# Side-chain swaps in a nanobody against a Shewanella HPt domain-containing protein

The target was an HPt domain-containing protein from Shewanella.

Target sequence: MKNSPQILNPKIMRDLIGNDPTLIAQFKQDFVNQARSSLRELATHYNNREFKGLKQGAHFLKTSAKAIGAEEVTDKLQQLEFAAIEQDMAQCKQLIIQLKNALQSLIEVINS

Starting nanobody, numbered sequentially rather than by an antibody scheme: DVQLVESGGGLVQPGGSLRLSCVASGFNIRNFATGWVRQAPGKGLEWVSDIRPLGDTFYADSVKGRFAISRDNAKNTLYLQMNRLKPEDTAVYYCARHSGPLGRPGELDNIIAGQGTQVTVSS

The two are predicted to dock like this:
């Protein structure tokens, strides 16, 4: 189904750190770097059936996504965390694919 | 220049408490992940705790429930309340800032640390 979450809600960072464009850019870039490495780690955990690693990795990236206002990515990571708790391999796979797509959309918005 | 100055260490008996302070300059602690690492005699660095800009906190399993990280953004100061101290908590404690604002809790690479403050837990 569907999500109503935004790809990037700029109010979140504005409320957290204000309107300094240099600091906002640093938050966004730090997230992009974390997201790329986290996606590789999640894929590795999935391939190795390491559900604890999937849960912990999804939780970590989710809290980073919340900080920058990436609501769509946050939603997918919350679902992945739950799927890992349930040890649902098929849903974990589907959610990792959906997460990758949501991250691509976010990165395009950040870089625009 | 980014600087971190730790204080509050000392000698304390097992079961006792200490509160470490870290005054930061050259950046605002509200904007960067910051935390504490420690180095026991003859050992490598061990991550202790982090706090991120949103205020979420993370702890190593060895200190969870005994240590509490906090900050005062107005004073640009980070704190570590250490309770129920054990001899194995003996170490130099370093205040640290992550290289990026969000940081990666538990990461020991790419941190900026102060000079440290000695904590000794001994009867």
């Amino acid at each position: 189904m569907k999500n109503s979450p935004q790809i990037l809600n700029p109010k979140i960072m504005r409320d957290l750190i204000g309107n300094d464009p240099t600091l906002i850019a640093q938050f966004k870039q730090d997230f992009v770097n974390q997201a790329r490495s986290s996606l590789r780690e999640l894929a590795t955990h999935y391939n190795n059936r390491e559900f604890k690693g999937l849960k912990q990795g999804a939780h970590f990236l989710k809290t980073s996504a919340k900080a920058i206002g990436a609501e769509e990515v946050t939603d997918k990571l919350q679902q992945l965390e739950f799927a890992a708790i349930e040890q649902d391999m098929a849903q974990c796979k589907q959610l990792i694919i959906q997460l990758k797509n949501a991250l691509q959309s976010l990165i395009e918005v950040i870089n625009s | 220049d980014v600087q971190l100055v730790e204080s509050g260490g000392g000698l304390v008996q097992p079961g006792g408490s200490l509160r470490l302070s870290c005054v930061a300059s050259g950046f605002n602690i509200r904007n960067f992940a910051t935390g504490w690492v420690r180095q026991a005699p003859g050992k490598g660095l061990e991550w202790v705790s982090d706090i991120r800009p949103l205020g979420d906190t993370f702890y190593a399993d060895s200190v969870k429930g005994r240590f509490a990280i906090s900050r005062d953004n107005a004073k640009n100061t980070l704190y570590l309340q250490m309770n129920r101290l054990k001899p194995e908590d003996t170490a130099v404690y370093y205040c640290a800032r992550h290289s990026g604002p969000l940081g990666r809790p538990g990461e020991l690479d790419n941190i900026i640390a102060g000079q440290g403050t000695q904590v000794t837990v001994s009867s």

All structures and binding effects here were model predictions, and experiments might show something different.

## Variant 1: G100E+L102V

Both swaps fell in the binder's CDR3 loop. G100 grazed target D30, while L102 lay against target F27, D30, F31 and S64 and made a backbone hydrogen bond to D30. G100E+L102V probably left the binder holding the target far less tightly, by the prediction. No reliable pose emerged, so contacts could not explain the loss.

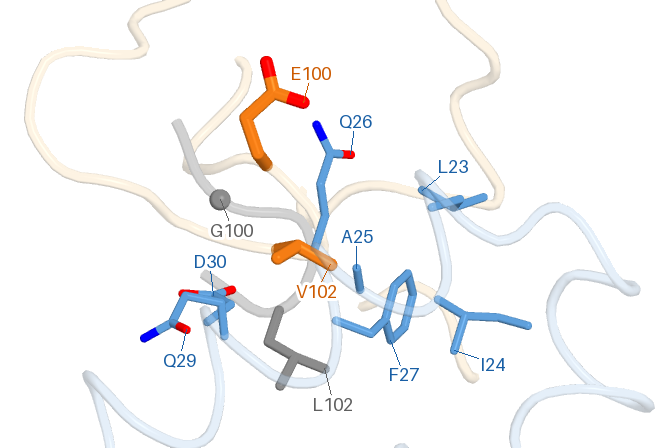
L102V and G100E laid onto the parent pose near target F27 and D30, with old side chains gray, new ones orange and target residues blue. The close-ups each come from a single predicted structure, whose polar contacts are dashed; the discussion ignores those that don't recur across predictions.

## Variant 2: N31M+P53F+P101K

N31 in CDR1 had touched target L23, P53 in CDR2 had brushed target L16, and P101 in CDR3 had rested on target Q26 and F27. Engineered into the parent sequence, these swaps loosened predicted binding. M31 met target I17, F53 covered target L16, I17 and F27, and K101 lay on target L23 and F27. Placing a charge against that nonpolar surface may have outweighed the added packing.

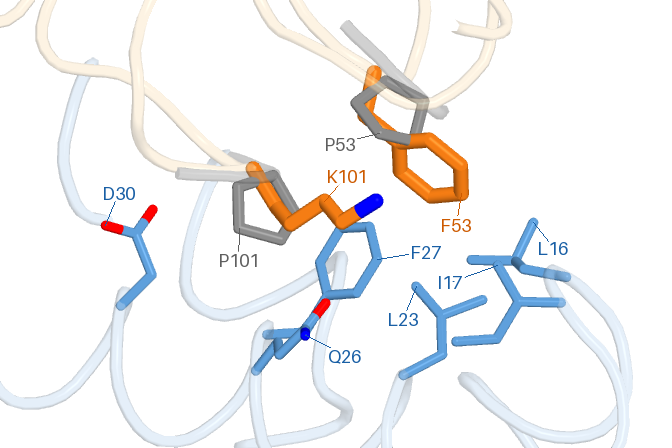
P101K and P53F with target L16, I17, L23 and F27.

## Variant 3: A33V+R52F+P101F

Binder A33 had no lasting contact, R52 in CDR2 hydrogen-bonded to target T63 and S64, and P101 sat on target Q26 and F27. Under these swaps, modelled binding was essentially unaffected, and the parent stayed. V33 found no partner, F52 leaned on target T63, and F101 extended to target L23. Gains and losses may have cancelled, since a backbone bond to target D30 merely passed from binder L102 to F101.

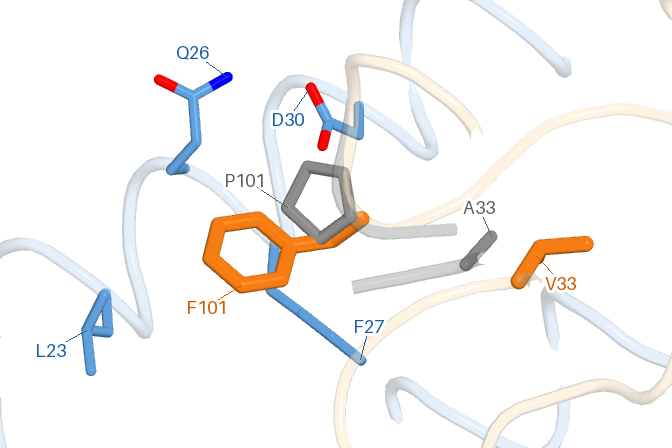
P101F and A33V with target L23, Q26, F27 and D30.

## Variant 4: P53N+D56Y+L102P

In CDR2, P53 and D56 had only skimmed target L16 and T63, respectively, while L102 occupied the patch around target F27 and F31. For this variant, predicted affinity fell far below the parent's. The complex could not be placed with confidence. Proline lacks a backbone NH and might have disrupted the bond to target D30, but its effect was not isolated.

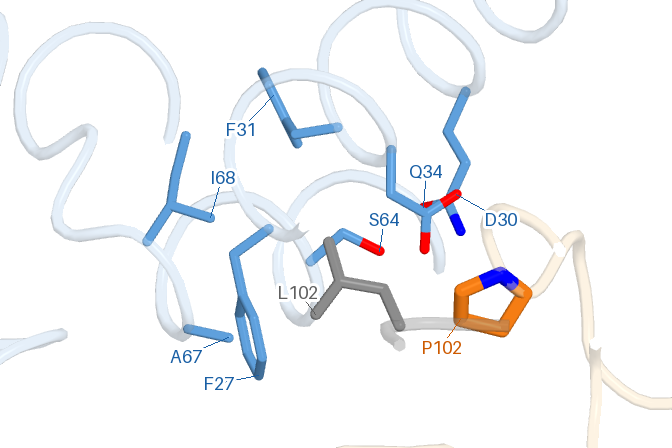
L102P laid onto the parent pose among target F27, D30, F31 and S64.

## Variant 5: P53L+G103R+R104F

Binder P53 lay near target L16. In CDR3, the G103 backbone hydrogen-bonded to target D30 and Q34, and R104 formed a salt bridge with target E41. As modelled, P53L+G103R+R104F probably left the binder attached far more weakly. There was no dependable pose to interpret, though the loop may have needed glycine's flexibility.

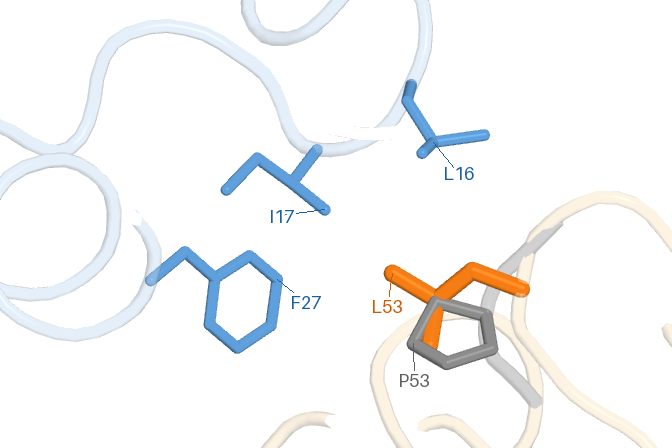
P53L with target L16, I17 and F27.

## Variant 6: F58M+L102F+R104S

F58, at the end of CDR2, had grazed target T63. L102 had contacted target F27, D30, F31 and S64, and R104 had paired with target E41. Built into the parent sequence, the swaps tightened predicted binding, and all three were carried forward.

F102 kept leucine's contacts and reached target A67 and I68, while M58 settled on target F60. S104 gave up the salt bridge, which was apparently dispensable. The larger ring at 102 plausibly filled the hydrophobic patch better, although the credit belonged to the set.

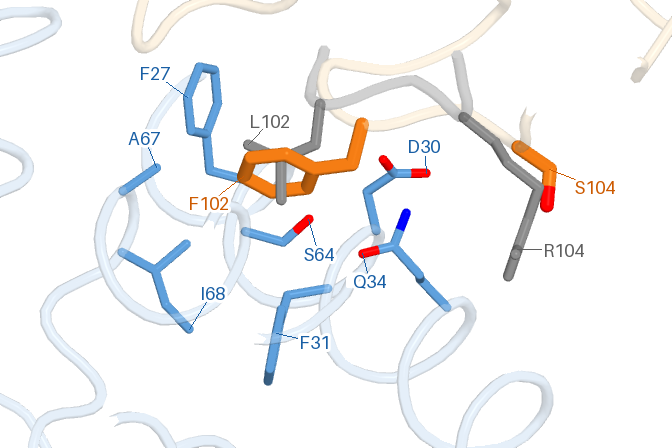
L102F and R104S with target F27, F31, A67 and I68.

## Variant 7: N31I+P101F

In the new parent, N31 touched target L23, and P101 touched target F27 and D30. Under N31I+P101F, computed binding was better, and this became the parent sequence.

I31 lay on target L16 and I17. F101 spread across target L23, Q26, F27 and D30, taking over the backbone bond to D30 from binder F102. Broader nonpolar coverage likely helped. P101F had brought no net gain in variant 3, so any benefit from it seemed to depend on the accompanying residues.

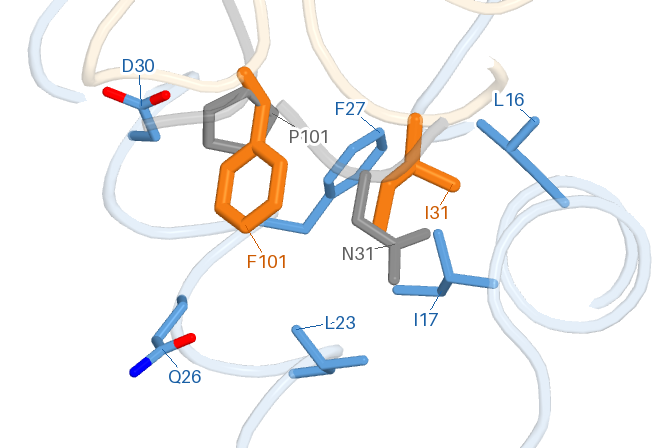
P101F and N31I with target L16, I17, L23 and F27.

## Variant 8: D56I+G103K

Binder D56 now hydrogen-bonded to target T63, and the G103 backbone to target Q34. For D56I+G103K, predicted affinity dropped relative to the parent. I56 still touched target T63, and K103 only brushed target F60. Both hydrogen bonds had gone with little in exchange, a likely cause of the decline.

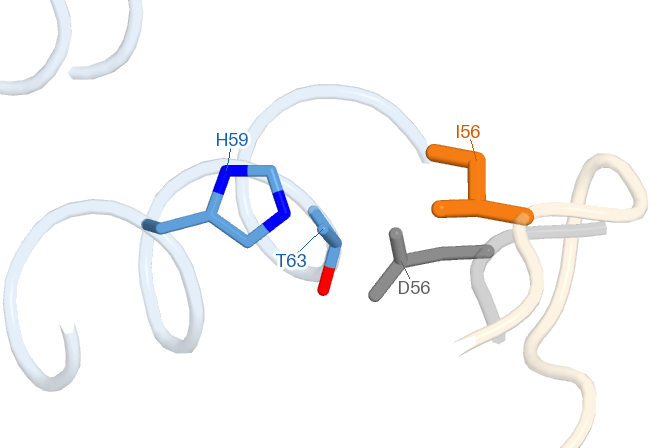
D56I with target H59 and T63.

## Variant 9: I31L+R52Q+F101P

Binder I31 had covered target L16 and I17, and F101 the target helix from L23 to D30. R52 had hydrogen-bonded to target T63, S64 and the F60 backbone. These swaps probably left the binder gripping far less tightly, according to the prediction. L31 kept only target L16, Q52 hardly reached the target, and P101 lost target L23, Q26 and the bond to D30. Thinner contact in all three loops likely added up.

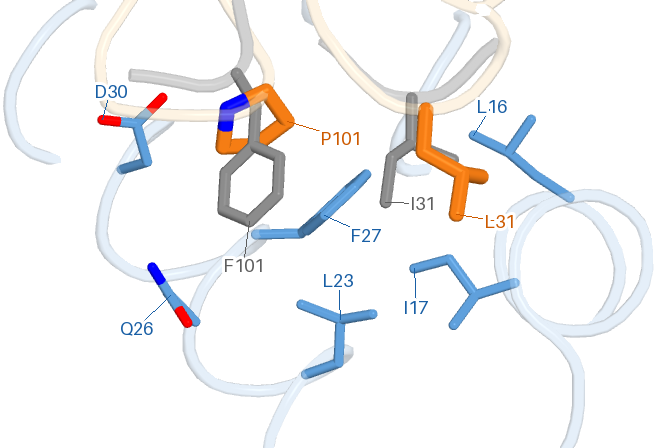
F101P and I31L with target L16, I17, L23 and Q26.

## Variant 10: R52V+P53I+G103Q

Binder R52 had engaged target F60, T63 and S64, P53 had skimmed target L16, F27 and A67, and G103 had bonded to target Q34. Introduced into the parent sequence, the swaps greatly loosened modelled binding. I53 pressed on the residues proline had skimmed, but V52 and Q103 made only glancing contacts. The extra packing apparently could not repay the lost hydrogen bonds.

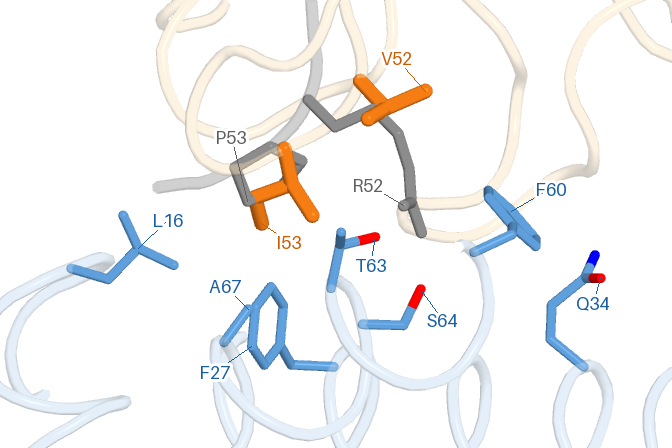
R52V and P53I with target L16, F27, F60 and T63.

## Variant 11: R52M+L54Y

In CDR2, R52 had bonded to target F60, T63 and S64, and L54 had rested on target K66 and A67. Under R52M+L54Y, predicted binding was much worse. M52 touched target F60 and T63 without hydrogen bonds, and Y54 lay on target I12, L16 and A67. A flexible chain may have been poor compensation for arginine's bonds, or tyrosine may have fitted badly.

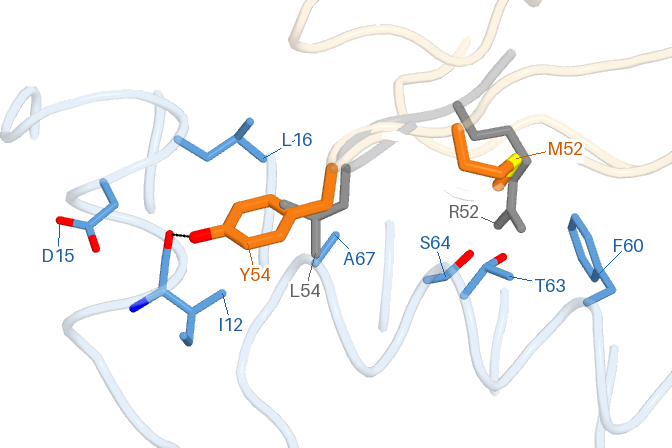
L54Y and R52M with target I12, L16, F60 and T63.

## Variant 12: R52N+G100Y

These swaps replaced binder R52, with its bonds around target T63, and binder G100, which lightly touched target D30. For this variant, computed affinity fell steeply from the parent's. No trustworthy pose was available to explain it. Asparagine may have been too short to replace arginine, or tyrosine too bulky for the loop.

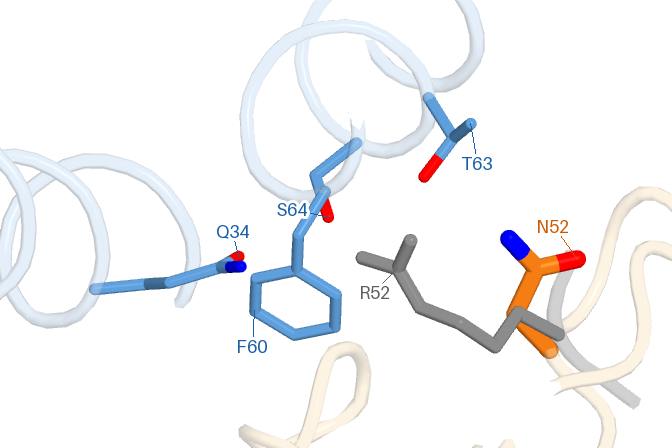
R52N with target F60, T63 and S64.

## Variant 13: F102Q+G103V

Binder F102 had nestled among target F27, D30, F31, Q34, S64 and I68, beside the bond from G103 to target Q34. In the model, F102Q+G103V probably left the binder much less firmly bound. Q102 hydrogen-bonded to target S64 but abandoned the rest of the patch, and V103 lost the backbone bond. A polar amide seemed a poor substitute for a ring among these largely nonpolar residues.

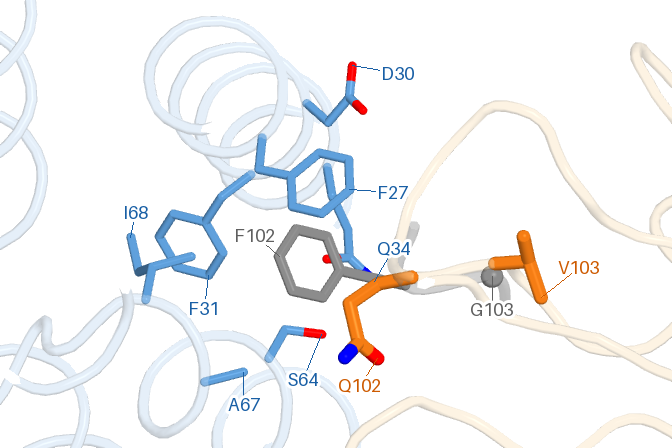
F102Q and G103V with target F27, F31, Q34 and S64.

## Variant 14: P53L+S104F

Both binder residues had made only faint contact, P53 with target L16, F27 and A67, and S104 with target F60. Engineered into the parent sequence, the pair weakened predicted binding. L53 lay against target L16, I17 and F27, and F104 against target Q34 and S37. However, binder I31 lost target L16, and binder R52 lost its bond to target T63, suggesting that the added bulk displaced neighbours.

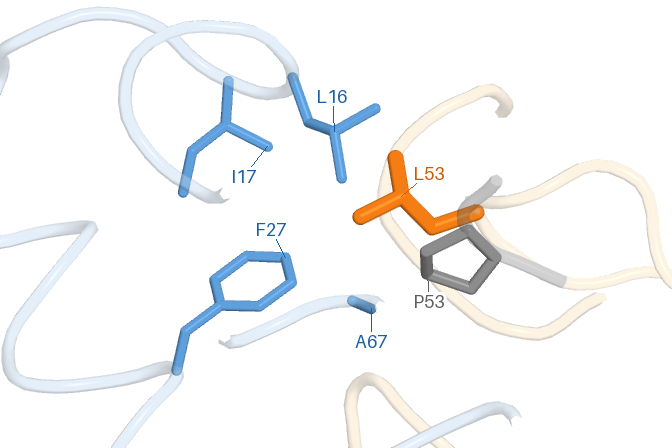
P53L with target L16, I17, F27 and A67.

## Variant 15: F101Y+F102K

Binder F101 had lain along target L23, Q26, F27 and D30, and F102 had filled the patch around target F31 and I68. Under F101Y+F102K, modelled binding was far worse. No convincing pose resulted. Burying lysine's charge was a plausible cause, though tyrosine's hydroxyl was not tested separately.

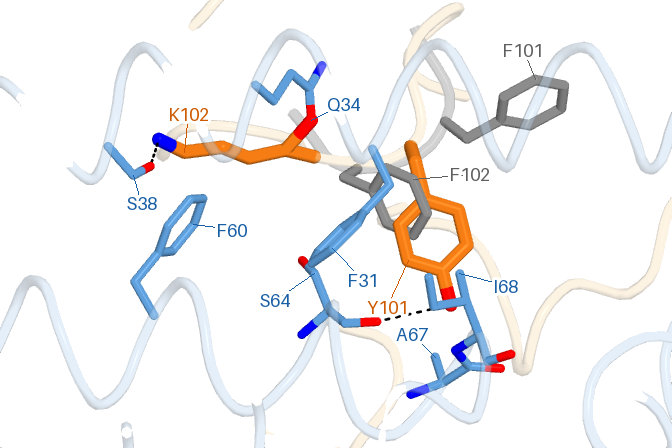
F101Y and F102K with target F31, Q34, S64 and I68.

## Variant 16: F102L+S104D

Binder F102, seated against target F27, F31 and I68, reverted to leucine, and S104, just touching target F60, became aspartate. For this variant, predicted affinity sank well below the parent's. The pose was too uncertain to show why. Leucine had been tolerated in the starting design, so the new negative charge may have compounded the loss of the ring.

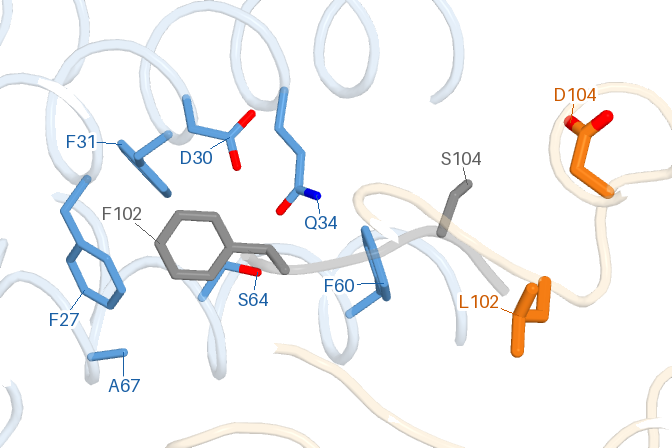
F102L and S104D laid onto the parent pose near target F27, F31 and F60.

## Variant 17: R52F+P53L+E107R

Binder R52 had bonded to target F60, T63 and S64, P53 had grazed target L16, F27 and A67, and E107 in CDR3 had no stable contact. By the prediction, these swaps probably left the binder holding the target more tightly, and all were kept.

F52 rested on target F60 and T63, and L53 packed where proline had grazed. Binder T57 gained a backbone bond to target H59, and binder M58 reached target Q56. R107 had no persistent contact to reveal a role. Neither R52F nor P53L had improved a parent with other partners, so together they may have reseated CDR2, with aromatic packing replacing arginine's bonds.

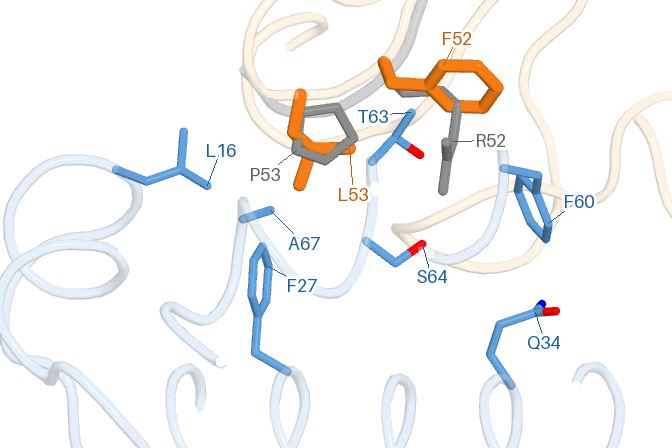
R52F and P53L with target L16, F27, F60, T63 and A67.

## The resulting design

Variant 17 was the best overall, with a confidently modelled interface and far better predicted binding than the start. It carried N31I+R52F+P53L+F58M+P101F+L102F+R104S+E107R.

Final sequence: DVQLVESGGGLVQPGGSLRLSCVASGFNIRIFATGWVRQAPGKGLEWVSDIFLLGDTMYADSVKGRFAISRDNAKNTLYLQMNRLKPEDTAVYYCARHSGFFGSPGRLDNIIAGQGTQVTVSS

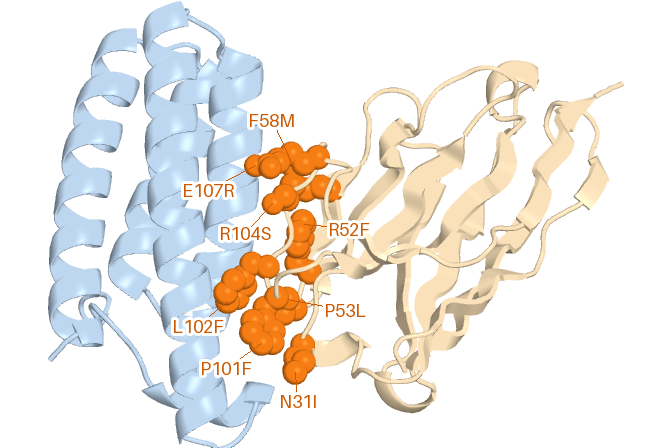
The whole final complex, with the target pale blue, the binder pale orange and side chains that differ from the start as orange spheres.

The predictions favored hydrophobic coverage of the target's helices. In CDR3, that meant phenylalanine at 101 along target L23 to D30, phenylalanine at 102 against target F27, F31 and I68, and glycine at 103 bonding through its backbone to target Q34. Aliphatic residues at binder 31, 53 and 54 covered target L16, I17 and A67, while binder F52 and M58 shared target F60. Polar contacts completed the interface: binder R30 bonded to the backbone of target D15 and L16, and binder D56 and D61 formed salt bridges with target K66 and K52, respectively.

The predictions disfavored variants that replaced binder G100 or G103, put smaller or polar residues at 102, or put anything tried other than arginine or phenylalanine at 52. Extra bulk at 53 was favored only as leucine alongside F52 and R107. Because every variant combined swaps, these preferences applied most safely to the combinations in which they appeared.